The target was an HTH marR-type domain-containing protein from Betaproteobacteria.

Target sequence: MPRAPQPAADQLLQQFRIILNAVKTHFQQVERRCGIGGVQVWALALIQDRPGLGVGQLAAELNVRQPTASSVVRSLTLQGLIEARREGADRRSVQLYITPQGSLLLQRAPGPSAGLLPEALGALDTGTRRQLETLLGLVIDKLGADRAAATRPLSRL

Starting minibinder: SSPEEERERLEAKLIVALLLYEAAALRRREVRERLEEEGDATDEELSKAAINFYKRFHIAEEALREYDAQ

All structures and binding effects here were computed, and would need confirming by experiment.

## Step 1: F53G and H58D

In the binder's second helix, F53 lay against target P110 and A114, while H58 touched target G38, V39 and W42 and hydrogen-bonded to the V39 backbone. Together, F53G and H58D severely compromised predicted affinity, and the starting design remained the baseline. No reliable pose emerged. Removing both rings probably cost packing, and glycine may have loosened the helix.

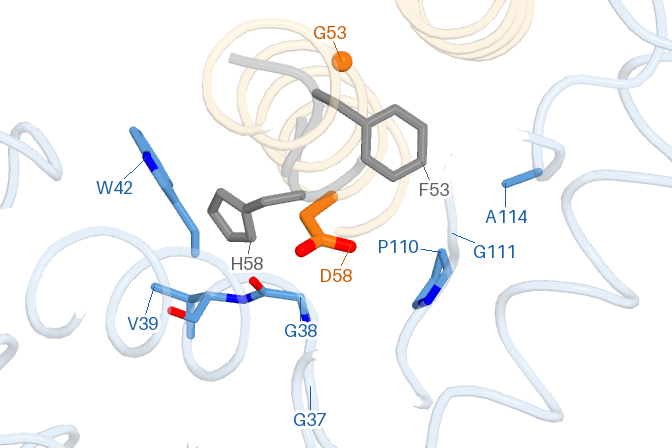
F53G and H58D overlaid on the earlier pose near target V39, W42 and P110, with old side chains gray, new ones orange and target residues blue. In every panel, a dashed line is a polar contact in that particular model; a bond that most other predictions lack is treated as absent in the text.

## Step 2: A12I and E22I

In the first helix, A12 had no steady contact, whereas E22 touched target V23 and G115 and hydrogen-bonded to the backbone of target L116 and L117. With A12I and E22I, the binder was predicted to be about as tight as the baseline, which was retained. The pose shifted, with I22 meeting target L117 and L136, and binder L19 reaching target F16 and I140. New hydrophobic packing may have offset the lost hydrogen bonds.

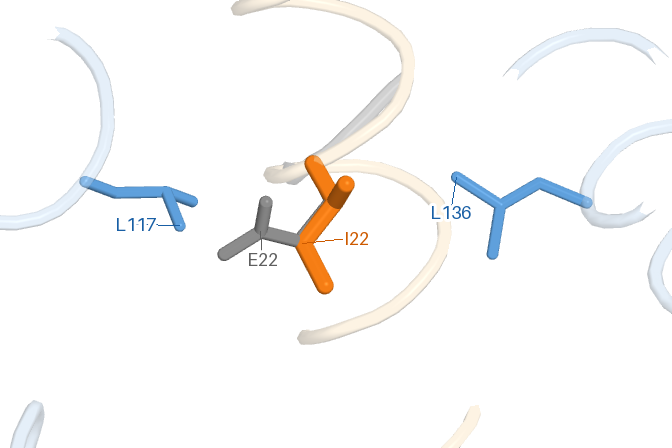
E22I near target L117 and L136, with the old binder overlaid on the new pose.

## Step 3: E22I and K55F

E22I again removed the backbone-binding glutamate, while K55F replaced a second-helix lysine resting on target W42. Against the baseline, this variant was predicted to bind far more weakly. It could not be placed reliably, so contacts offered no explanation.

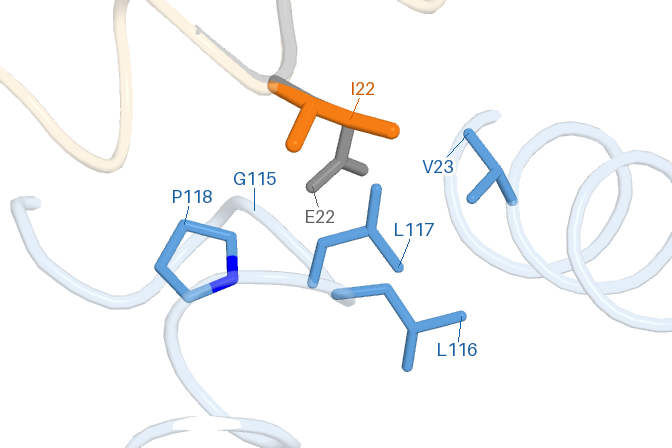
E22I overlaid on the earlier pose near target V23, L116 and L117.

## Step 4: I15L and E22K

I15L altered a residue grazing target L20, and E22K reversed the charge facing the target backbone. The pair lowered predicted affinity. L15 still only brushed target L20, and K22 held no steady contact, probably because lysine cannot accept hydrogen bonds from backbone amides.

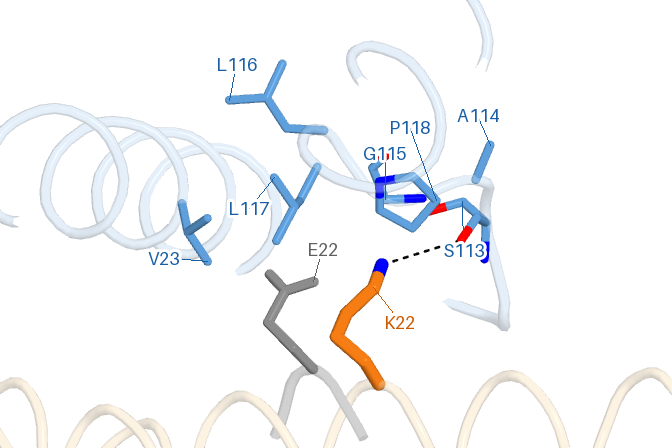
E22K near target G115, L116 and L117.

## Step 5: E30R and R32Y

In the first helix, E30 had no steady partner and R32 touched target P112. With E30R and R32Y, the binder was predicted to be tighter, and it became the baseline. Y32 stayed on the proline, while R30 made no lasting contact. Binder R28 gained a hydrogen bond to the target G111 backbone, and binder R29 a salt bridge to target E119. Aromatic rings pack well on proline, which may have helped, but neither substitution was tested alone.

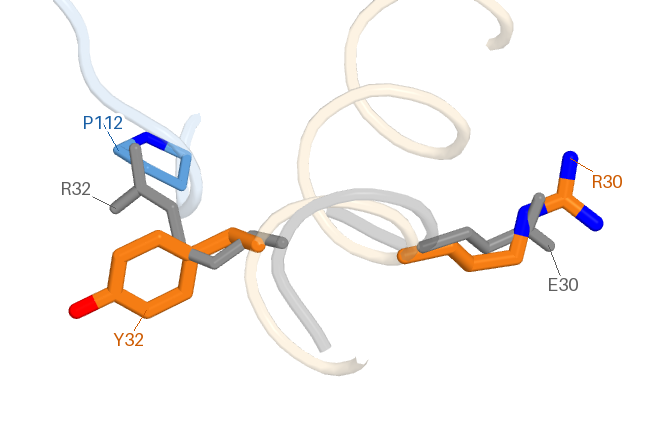
E30R and R32Y, with target P112.

## Step 6: R28E and Y54F

Binder R28 hydrogen-bonded to the backbone of target P110 and G111. Binder Y54 also bonded to that of P110, nestling among target V41, W42, A45, L106 and A109. Against the baseline, the R28E and Y54F variant bound more weakly in the model. F54 kept the packing and E28 touched target P112, but those hydrogen bonds vanished. The target's loop carbonyls probably needed donors, which neither new side chain supplied.

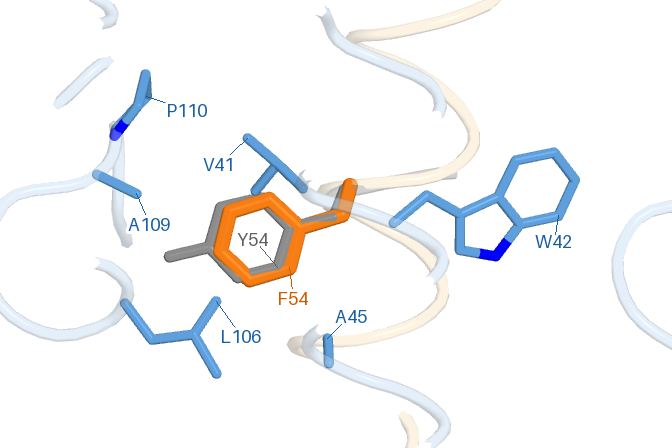
Y54F among target V41, W42, A45, L106, A109 and P110.

## Step 7: E37N

Binder E37, in the first helix, had no steady target contact. E37N left predicted affinity about unchanged and was not kept. Asparagine found no partner either, which likely explained the tolerance.

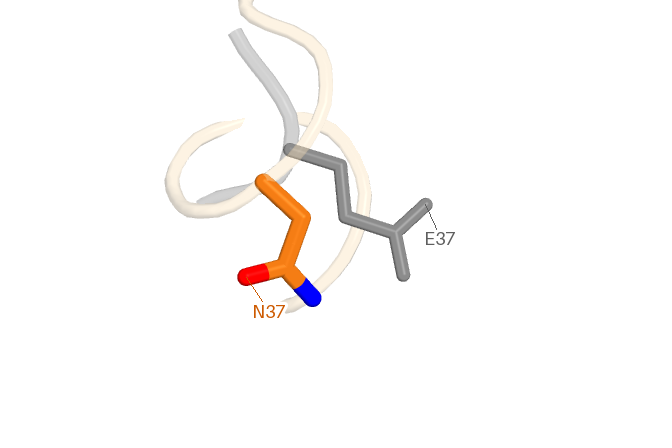
E37N, with no target residue close enough to draw.

## Step 8: E22R

E22R alone replaced the glutamate bonded to the backbone of target L116 and L117. The resulting binder was predicted to be far looser than the baseline. No dependable pose was found. Like lysine, arginine presumably suited these backbone amides poorly, being positive and a hydrogen-bond donor.

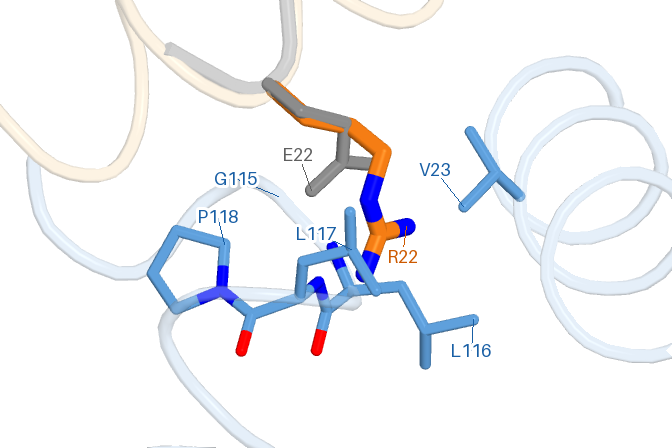
E22R overlaid on the earlier pose near target V23, L116 and L117.

## Step 9: E61R

Binder E61, in the second helix, sat beside the like-charged target E31 and hydrogen-bonded to the target G38 backbone. Against the baseline, E61R was predicted to bind far more weakly. Yet arginine formed a salt bridge with target E31, touched F27 and bonded to the I36 backbone. The lost G38 bond may have mattered more than relieving the repulsion.

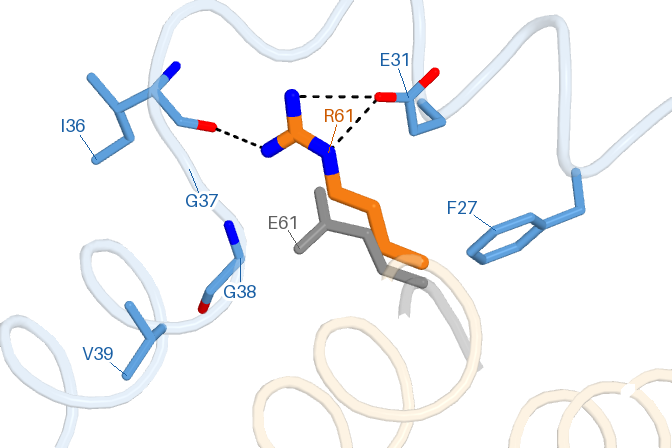
E61R near target F27, E31, I36 and G38.

## Step 10: E22I and K55F

E22I and K55F returned on the current baseline, replacing the partners of the target's L116–L117 backbone and W42. They sharply reduced predicted affinity. In a shifted pose, I22 touched target L136, and F55 met target W42, R152 and P153. Here, new packing apparently could not make up for the glutamate's hydrogen bonds.

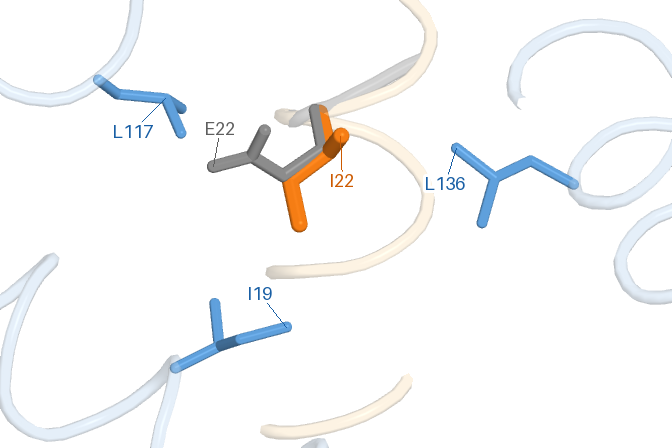
E22I near target I19, L117 and L136, with the old binder overlaid on the new pose.

## Step 11: F57L

Binder F57, in the second helix, spanned target F27, E31, C34, G38 and V41. With F57L, the binder was predicted to be looser than the baseline. Leucine reached only target F27, suggesting that this broad patch needed the ring's size as well as its hydrophobicity.

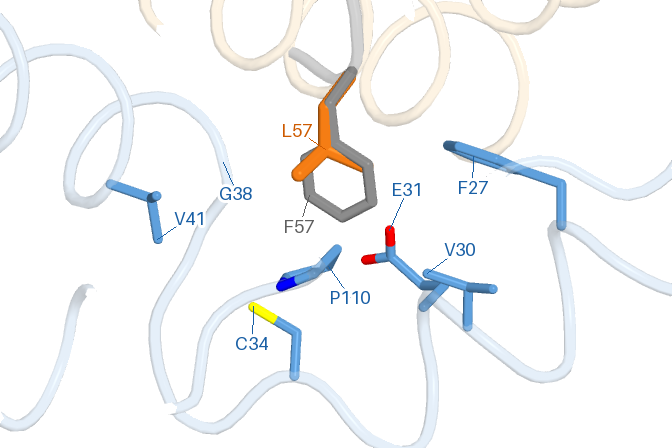
F57L near target F27, E31, C34, G38 and V41.

## Step 12: Y32H

Binder Y32 rested on target P112. The Y32H variant and the baseline were predicted to bind about equally, and tyrosine stayed. Histidine kept the proline contact, although binder R28 lost its bond to target G111. A smaller ring seemed sufficient.

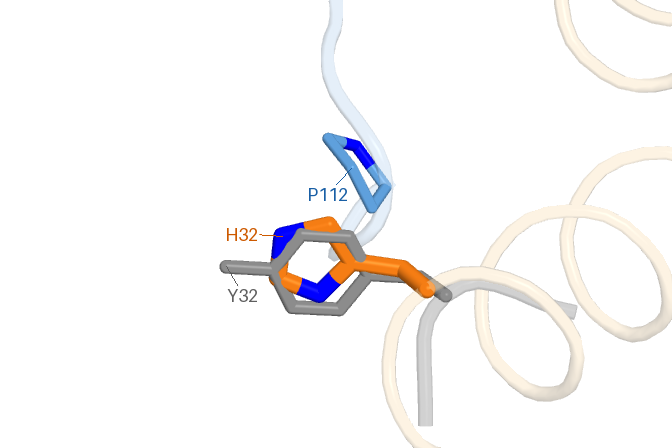
Y32H beside target P112.

## Step 13: Y21Q

Binder Y21, in the first helix, leaned on target F27. Y21Q compromised predicted affinity. Glutamine still touched that ring, but binder E22 lost packing on target L117, and binder F53 on target A114. An aromatic partner for F27 may have seated the binder better.

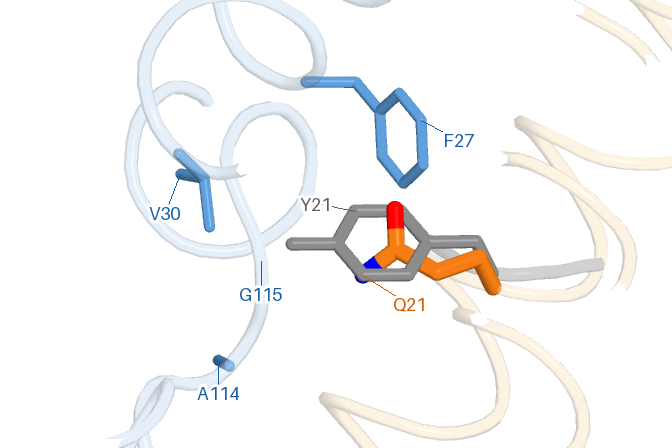
Y21Q near target F27, V30, A114 and G115.

## Step 14: I59V and A60Q

In the second helix, I59 had no steady contact and A60 touched target F27. With I59V and A60Q, the binder was predicted to be much looser than the baseline. Q60 still met target F27, but binder L18 lost contact with it. Crowding by glutamine was plausible, though the substitutions were not separated.

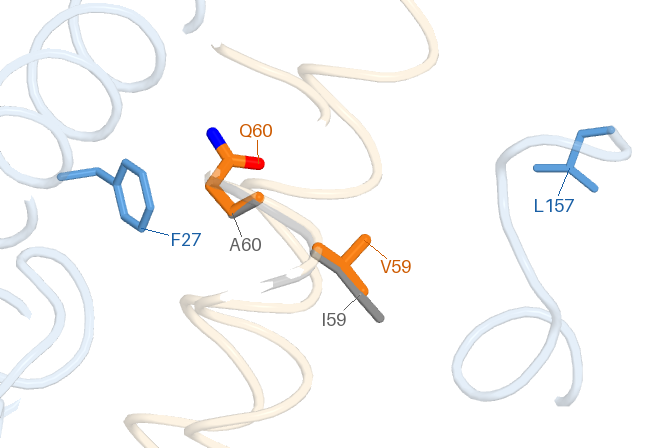
I59V and A60Q, with target F27 and L157.

## Step 15: R29Y

Binder R29 touched target P118, bonded to its backbone and formed a salt bridge with target E119. Against the baseline, R29Y bound more weakly in the model. Tyrosine lay instead on target P112, S113 and A114, which probably did not repay the lost charge pairing.

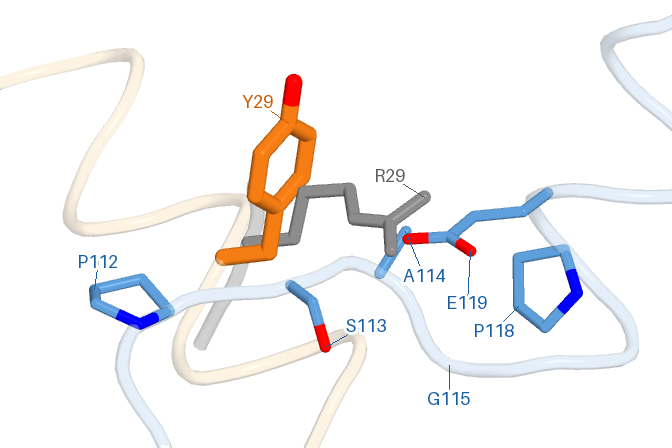
R29Y near target P112, S113, A114, P118 and E119.

## Step 16: Y54L and L64F

Binder Y54 filled the pocket between target W42 and L106 and bonded to target P110, while binder L64 touched target F27 and Q28. Y54L with L64F greatly reduced predicted affinity. L54 reached only target V41 and W42, whereas F64 kept its neighbours and added target K24. The underfilled pocket and missing hydrogen bond seemed the likelier cause, though L64F could have contributed.

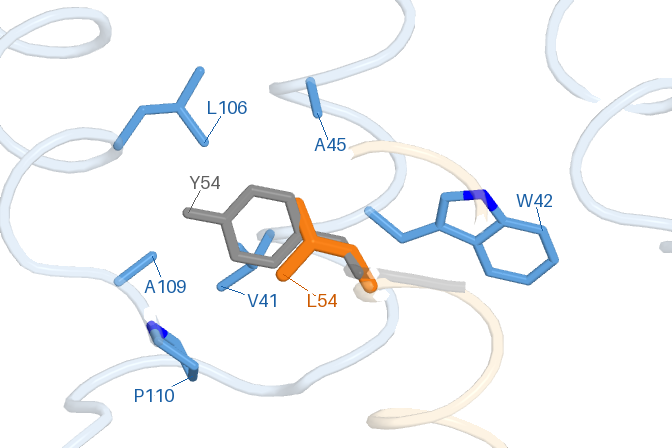
Y54L among target V41, W42, A45, L106, A109 and P110.

## Step 17: R29K

R29K shortened the positive side chain engaging target P118 and E119. The resulting binder was predicted to be tighter than the baseline and replaced it. Lysine let go of P118 but kept the salt bridge, while binder F57 gained target V30 and binder L64 gained target K24. Keeping the charge with less bulk may have let the second helix settle closer.

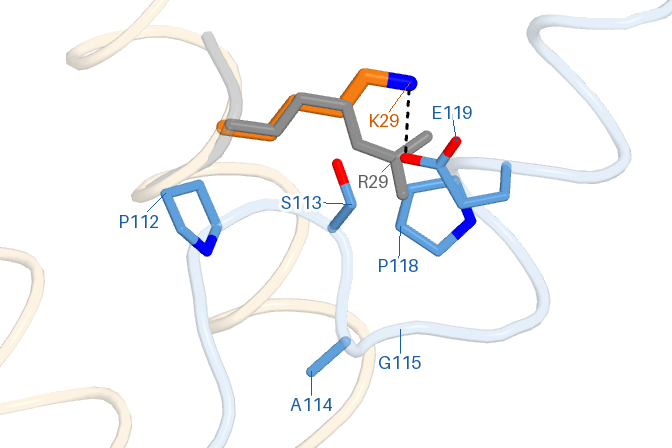
R29K near target P118 and E119.

## What the predictions favored

The best design carried R29K, E30R and R32Y, and was predicted to bind far better than the start.

Final sequence: SSPEEERERLEAKLIVALLLYEAAALRRKRVYERLEEEGDATDEELSKAAINFYKRFHIAEEALREYDAQ

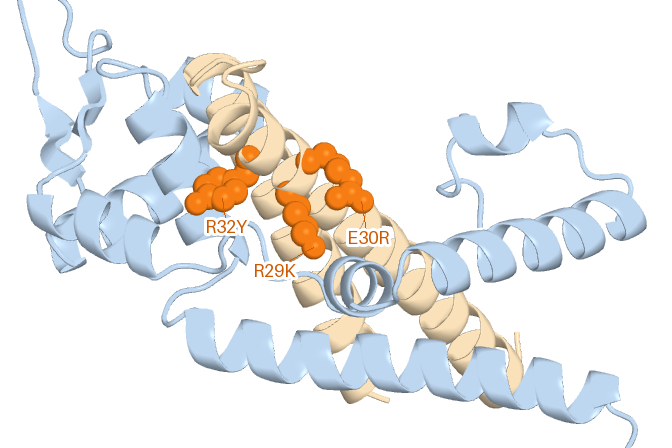
The final complex, with the target pale blue, the binder pale orange and the R29K, E30R and R32Y side chains as orange spheres.

The predictions favored aromatic binder residues on the target's hydrophobic surfaces: Y21 on F27, F57 across the patch from F27 to V41, and Y54 in the pocket beside W42. The best design also kept F53, H58 and a small A60, though these were changed only in paired substitutions.

Among polar contacts, they favored binder glutamates at 22 and 61 against the target backbone, a donor such as binder R28 at the target's P110–G111 loop, and lysine at binder position 29 opposite target E119. Either tyrosine or histidine at binder position 32 suited target P112.

The changes to avoid in the binder, by these predictions, were positive charge at 22 or 61, smaller nonaromatic residues at 21 or 57, loss of charge at 29, and probably a smaller residue at 54 or extra bulk at 60.